# Substitutions in a nanobody against an actinomycete glutaredoxin

Target, glutaredoxin from Actinomycetes: MNGDDHPHHRAAEPQLVVYGTGWCPDVRRSRALLDEAGIAYTYVDLDADETATELVRQLQRGQRRVPTLLWPDGSFLVEPTDDQLRAHLDPRGRKPADLAG

Starting nanobody (numbered sequentially, without an antibody scheme): AVQLQASGGGFVQPGGSLRLSCAASGFSSGLLYEGWFRQAPGKEREFVSYISLSDGSTYYADSVKGRFTISRDNSKNTVYLQMNSLRAEDTATYYCAKSPILPRYSNTDLLLYWGQGTQVTVSS

Folding the sequences together gives this model.
Amino acid sequence: MNGDDHPHHRAAEPQLVVYGTGWCPDVRRSRALLDEAGIAYTYVDLDADETATELVRQLQRGQRRVPTLLWPDGSFLVEPTDDQLRAHLDPRGRKPADLAG
Amino acid sequence: AVQLQASGGGFVQPGGSLRLSCAASGFSSGLLYEGWFRQAPGKEREFVSYISLSDGSTYYADSVKGRFTISRDNSKNTVYLQMNSLRAEDTATYYCAKSPILPRYSNTDLLLYWGQGTQVTVSS
Repeated sequence: MNGDDHPHHRAAEPQLVVYGTGWCPDVRRSRALLDEAGIAYTYVDLDADETATELVRQLQRGQRRVPTLLWPDGSFLVEPTDDQLRAHLDPRGRKPADLAG
Repeated sequence: AVQLQASGGGFVQPGGSLRLSCAASGFSSGLLYEGWFRQAPGKEREFVSYISLSDGSTYYADSVKGRFTISRDNSKNTVYLQMNSLRAEDTATYYCAKSPILPRYSNTDLLLYWGQGTQVTVSS
């Protein structure tokens, strides 16, 4: 009756959302870093998703720069360097988003 | 565009039950959480419950644990909130929402997609 494929690995873990476009080298680079680090994420193609594009523009005062990486706590990065992304993946340095108060 | 419609509110006596429904139309794959917030007049919006679309996990505010149950019918793209043992303090407008982040961290319209609310009034 349970529909969970990998309950012991993923049952309670919230996921990062990665917004991008299909041919952007920066998107590919950040995704490769996440894949190498074993970080699960949901990828959203902005060219196929107007709702997601509107959200990304709201985060960026109208721009839709990619990659945009949005964590479950509301923190996000826009076009990070690999060093910035690695630093954000370290749980000791990441903080919950101020949007939640 | 994603559109949400909350329904099922009403007037009920303390100890009673109600079932709220949230029907969604439209699509965005990054909206990973669906859930409920409520707001009483003169008070801040309060998180009630959410369900994760990625793994089905459910979460509840402490004030409603054991009394409310969230569930989802994927075939109808509809989320339900079963509210039992209702109390006067549960009186509020209830809103359903979708979010790309955990709803307990989302208290602005920037990261939430809202429907019209449905009124729940608990009074003897």

The structures and binding outcomes described here were all predicted by computation, and none was measured.

## 1. Y105H + S106L

The first candidate altered two neighbours in the binder's CDR3: Tyr105, which rested against target Asp73, and Ser106, which grazed target Ala100. It ranked worse than the starting design, which remained the template. His105 still met Asp73, while Leu106 found no lasting partner. The smaller ring or an exposed leucine could have been responsible.

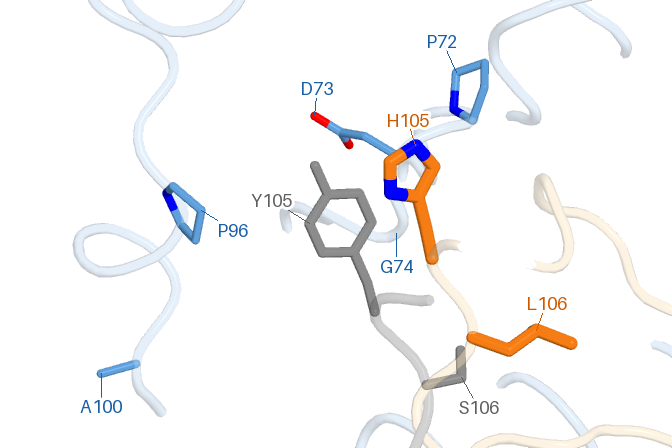
Y105H + S106L near target Asp73 and Ala100, with old side chains in gray, new ones in orange and target residues in blue. Each close-up shows one of several predicted models, with close polar atoms joined by dashes; the discussion ignores those that don't recur across predictions.

## 2. Y105F + Y113L

Two binder tyrosines were replaced, Tyr105 beside target Asp73 and Tyr113 on the target's helical Thr51 and Leu55. Predicted affinity was higher, and this candidate became the template. Both new side chains kept those partners, and binder Leu111 gained a backbone hydrogen bond to target Gln58. Neither hydroxyl appeared necessary, and the loop may have settled better against the helix, but neither substitution could be credited alone.

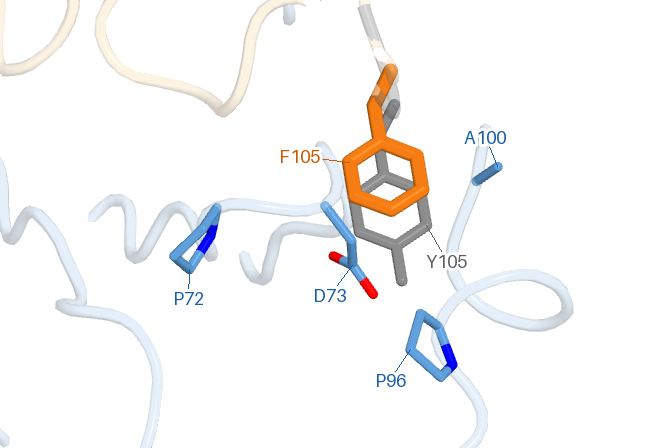
Y105F beside target Pro72 and Asp73.

## 3. L32P

Proline replaced Leu32 of the binder's CDR1, which lay against Val17 in a target strand. The predicted effect was strongly negative. Pro32 made no stable contact, and binder Leu113 lost target Thr51, although binder Leu31 reached target Leu55. Proline probably both removed a useful hydrophobic contact and constrained the loop's backbone.

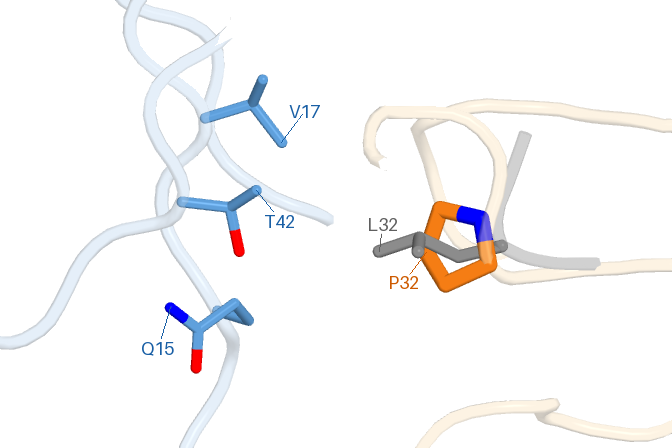
L32P with target Gln15, Val17 and Thr42.

## 4. S29F + F105W

Larger aromatic residues replaced binder Ser29, whose backbone hydrogen-bonded to target Asp49, and binder Phe105, which touched target Asp73. The pair was expected to hurt binding. Phe29 kept the backbone bond and added contact with target Val44, but Trp105 had no steady partner. The indole may have been too bulky for its site, though it was not tested separately.

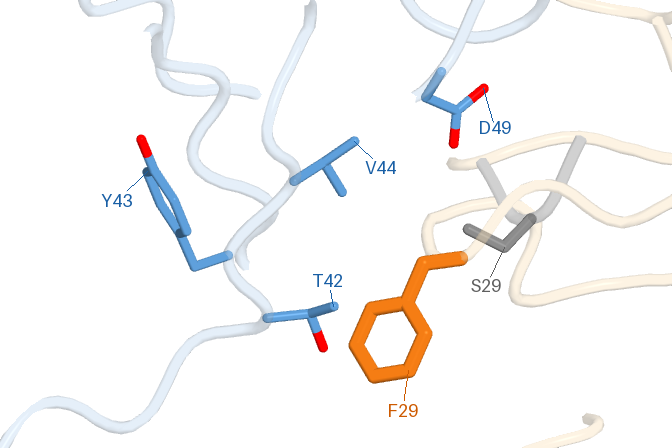
S29F near target Val44 and Asp49.

## 5. S29R

Binder Ser29, with its backbone bond to target Asp49, was next changed alone, to arginine. This candidate was predicted to bind better and was carried forward as the template. In place of that bond, Arg29 formed a salt bridge with target Glu13 and lay against target Thr42. Its length and positive charge likely let it reach an acidic loop residue that serine could not.

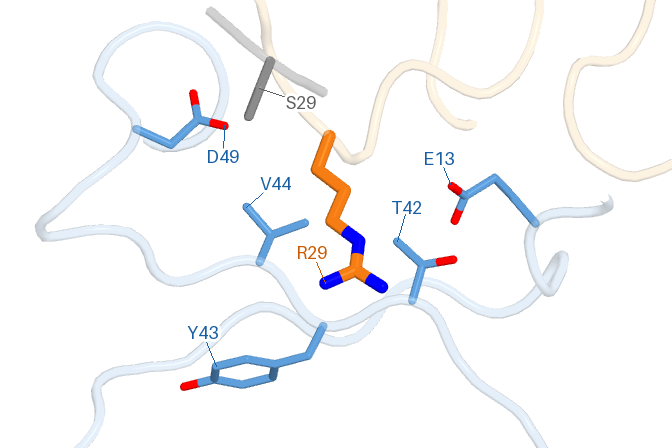
S29R with target Glu13, Thr42 and Asp49.

## 6. L102N + F105Y

Binder Leu102, which held target Pro72 through both packing and a backbone-to-backbone hydrogen bond, became asparagine, while Phe105, next to target Asp73, reverted to tyrosine. Predicted affinity was essentially unchanged, and the template was kept. Asn102 lost the packing but preserved the bond, Tyr105 stayed on Asp73, and binder Leu111 picked up target Leu55. The backbone at 102 may have mattered more than its side chain, unless opposing effects cancelled.

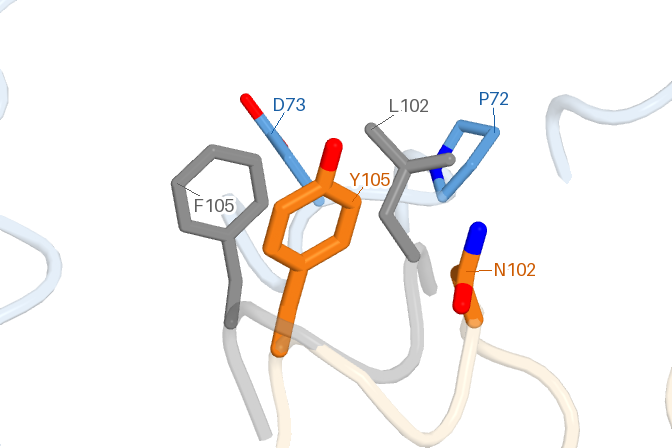
L102N + F105Y beside target Pro72 and Asp73.

## 7. G30A + F105Y

The same reversion beside target Asp73 was paired with alanine at binder Gly30, which only brushed target Val17 and Val44. The candidate ranked far worse. Ala30 contacted target Tyr19, Val44 and Ala52, and binder Leu31 gained target Thr51, while binder Leu32 lost target Gln15. Since F105Y had been tolerated in candidate 6, suspicion fell on the alanine, without proof. Despite its added contacts, it may have crowded a spot that needed glycine's small size or flexibility.

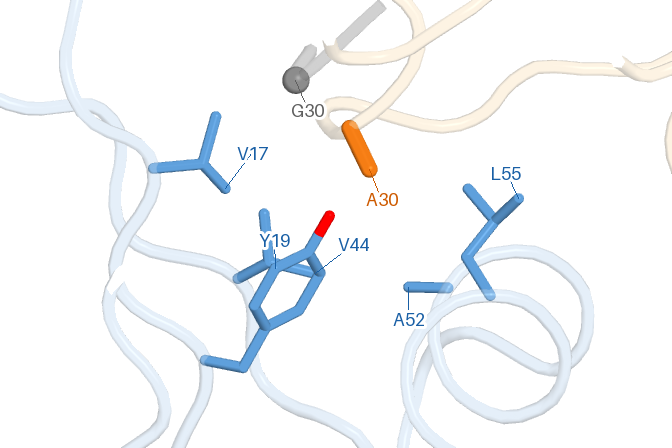
G30A among target Val17, Tyr19, Val44 and Ala52.

## 8. L32D + P100M

This candidate changed binder Leu32, which in the current template touched target Glu13, Gln15 and Val17, and binder Pro100, seated on target Leu55 and Leu70. Predicted affinity was much lower. The complex could not be modelled reliably, so there were no new contacts to interpret. A carboxylate near Glu13 and hydrophobic Val17 would plausibly be unfavourable, as would exchanging a compact ring for flexible methionine.

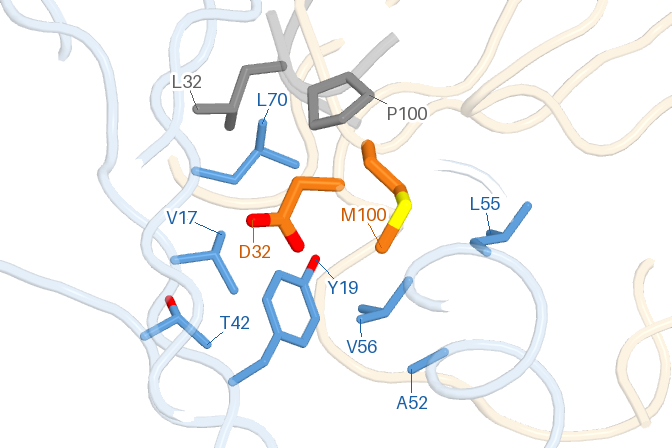
L32D + P100M with target Val17, Leu55 and Leu70.

## 9. R29T + I101H

Threonine replaced binder Arg29, the partner of target Glu13 and Thr42, and histidine replaced binder Ile101, which nestled against target Leu70, Pro72 and Gly74. Together they were expected to hurt binding severely. The nanobody shifted on the target. Thr29 traded the salt bridge for contact with target Val44 and a backbone bond to target Asp49, and His101 no longer reached Leu70. Binder Pro100 and Leu102 also lost their packing against target Leu55 and Pro72, respectively. Both lost charge pairing and poorer hydrophobic fit probably contributed.

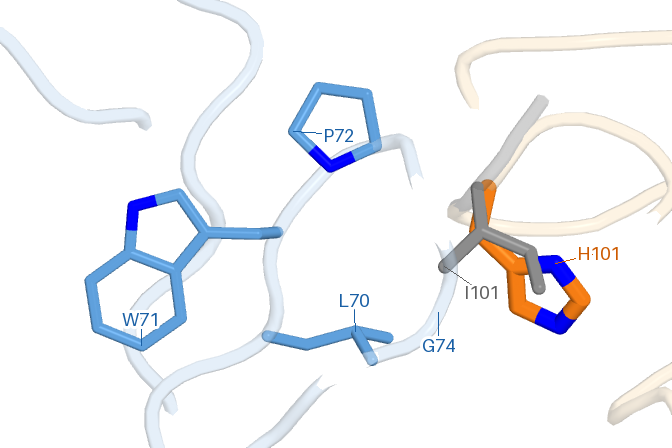
I101H near target Leu70, Pro72 and Gly74.

## 10. R29H

Here the only substitution was at binder Arg29, which paired with target Glu13 and touched target Thr42. The predicted effect was negative. Like phenylalanine and threonine before it, His29 met target Val44 and bonded through its backbone to target Asp49. Histidine is shorter than arginine and mostly uncharged, so the missing salt bridge was the likely cost.

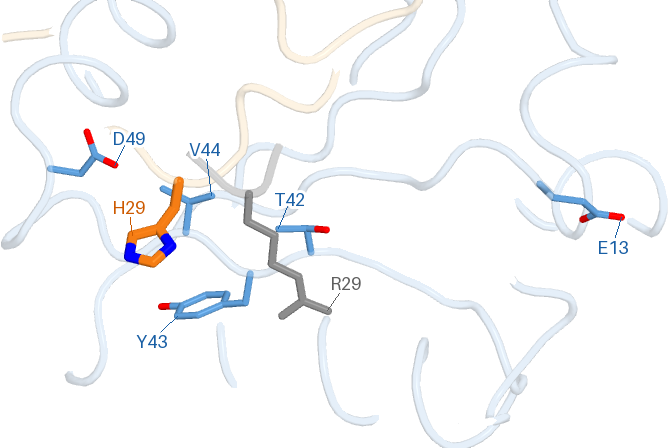
R29H with target Glu13, Val44 and Asp49.

## 11. L111V

Leu111 in the binder's CDR3, which leaned on target Leu59 and Leu70, was shortened to valine. The candidate was predicted to bind much worse. Val111 had no persistent contact, and binder Leu102 stopped packing against target Pro72. Hydrophobic character alone was apparently insufficient, since this patch also seemed to require leucine's reach.

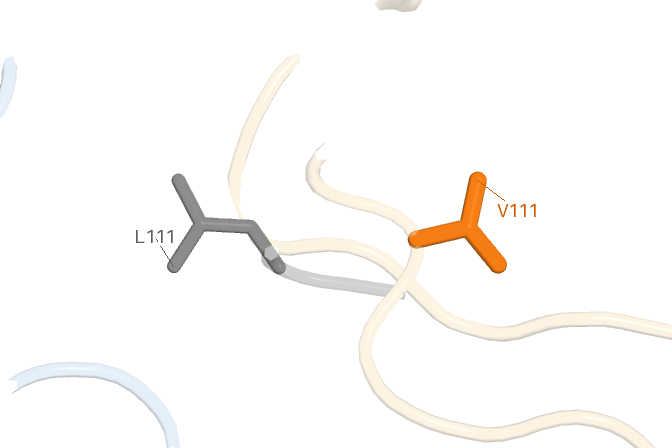
L111V, with the old binder superimposed on the new pose.

## 12. L110N

Asparagine took the place of binder Leu110, which lay along Gln58 of the target helix. Predicted affinity was lower. Asn110 only skimmed target Leu55 and Gln58, and binder Leu32, Pro100 and Leu111 lost target Gln15, Leu55 and Leu70, respectively. Such scattered losses suggested that the leucine helped seat the nanobody as a whole.

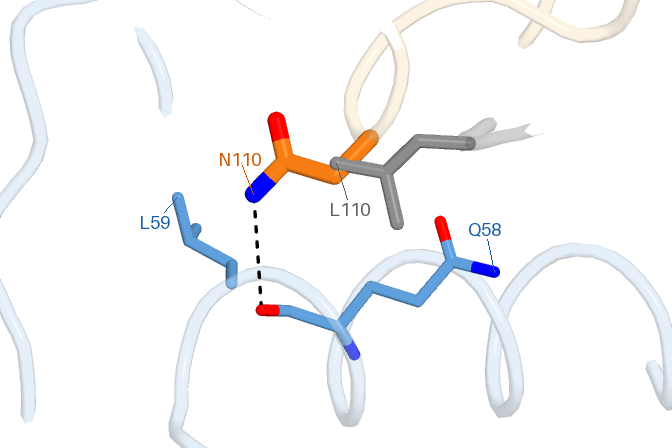
L110N beside target Gln58 and Leu59.

## 13. S54H + L111S

The substitutions fell on Ser54 in the binder's CDR2, hydrogen-bonded to the backbone of target Glu13, and on binder Leu111, the partner of target Leu59 and Leu70. This combination ranked worse. His54 touched target Gln15 instead of making the bond, and Ser111 made no lasting contact. Either loss could have mattered. The contacts did not explain why the drop was milder than with L111V.

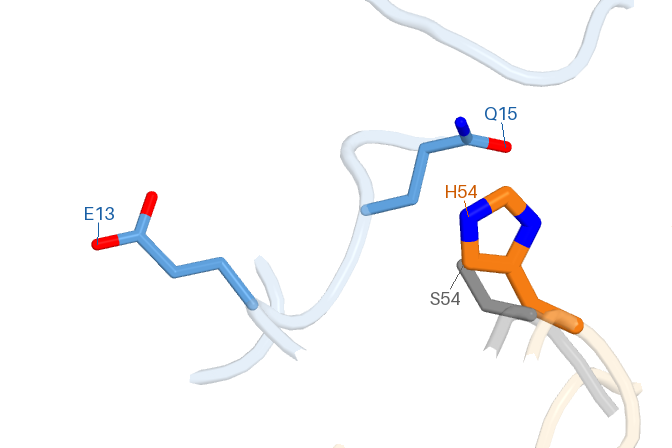
S54H near target Glu13 and Gln15, with the old binder superimposed on the new pose.

## 14. L31Y + S54T

Binder Leu31, in marginal contact with target Thr51 and Leu55, became tyrosine, and binder Ser54, bonded to target Glu13's backbone, became threonine. The predicted effect was negative. Tyr31 engaged both helix residues and binder Leu32 gained target Thr42, but Thr54 lost the bond and binder Leu110 left target Gln58. Threonine's methyl group may have misdirected its hydroxyl, or the tyrosine may have displaced CDR3.

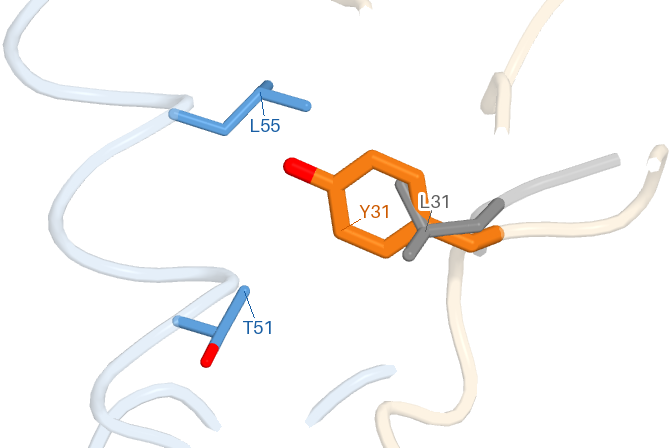
L31Y against target Thr51 and Leu55.

## 15. P100A

Binder Pro100, whose ring sat on target Leu55 and Leu70, was trimmed to alanine. This was expected to hurt binding. Ala100 made only faint contact with target Tyr19 and Leu70. It probably left the hydrophobic site underfilled and the loop less rigid.

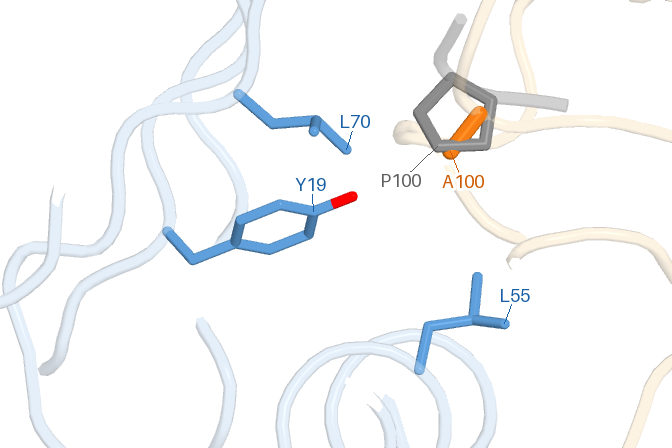
P100A with target Tyr19, Leu55 and Leu70.

## 16. P100I

Isoleucine was then tried at binder Pro100, facing the same two target leucines. The candidate ranked far worse. No dependable binding arrangement emerged, so contacts offered no explanation. A branched side chain may have fitted poorly where the proline ring had shaped the backbone.

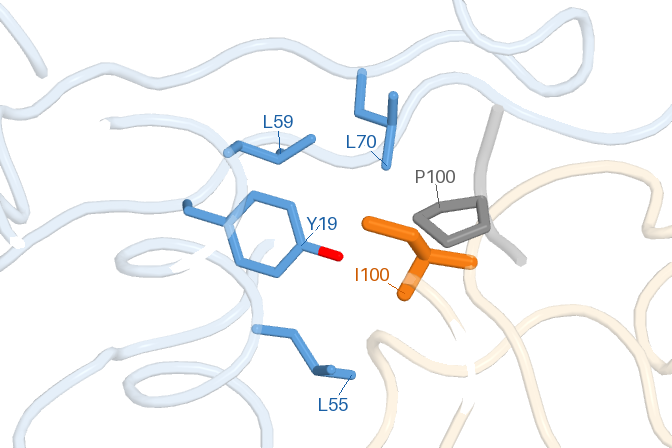
P100I among target Tyr19, Leu55, Leu59 and Leu70.

## 17. P100Y

Tyrosine replaced binder Pro100 at its site on target Leu55 and Leu70. Predicted affinity was far lower. Tyr100 kept Leu55 and hydrogen-bonded to the backbone of target Thr51, but lost Leu70. Binder framework residue Val2 lost both its bond and its packing with Thr51, and binder Leu111 lost target Leu59. The large ring apparently disrupted more than its new bond repaid.

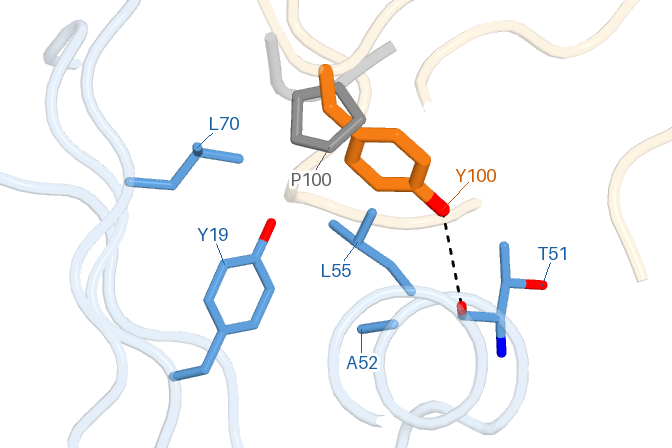
P100Y near target Thr51, Leu55 and Leu70.

## The resulting design

The best design was candidate 5, carrying S29R + Y105F + Y113L. It ranked better than the starting nanobody, and its interface was predicted with moderate confidence.

Final sequence: AVQLQASGGGFVQPGGSLRLSCAASGFSRGLLYEGWFRQAPGKEREFVSYISLSDGSTYYADSVKGRFTISRDNSKNTVYLQMNSLRAEDTATYYCAKSPILPRFSNTDLLLLWGQGTQVTVSS

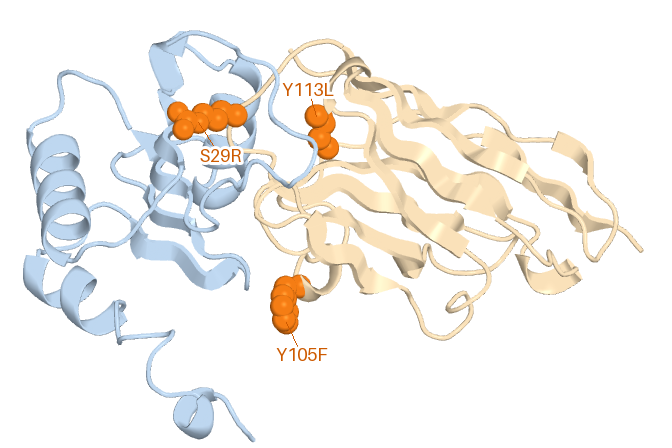
The final complex, with the target in pale blue, the binder in pale orange and the substituted side chains as orange spheres.

## What the predictions favoured

The predictions favoured a closely fitted hydrophobic CDR3 over target Leu55, Leu59 and Leu70. Binder Pro100 outranked every replacement, and Leu111 made contacts that shorter residues could not. Binder Leu110 was preferred to asparagine against target Gln58, and Ile101 covered target Leu70, Pro72 and Gly74, though it was never changed alone. Position 102 appeared more tolerant while its backbone bond to Pro72 survived. Phe105 and Leu113 were supported only as a pair.

Elsewhere in the binder, the models favoured arginine at 29 to pair with target Glu13, leucine at 32 against target Val17 and, less certainly, glycine at 30 and a hydrogen-bonding serine at 54. They argued against shortening Leu111, placing proline at 32 or replacing it at 100. Added bulk was also best avoided where it displaced existing contacts, since several candidates gained a partner and were still predicted to bind worse.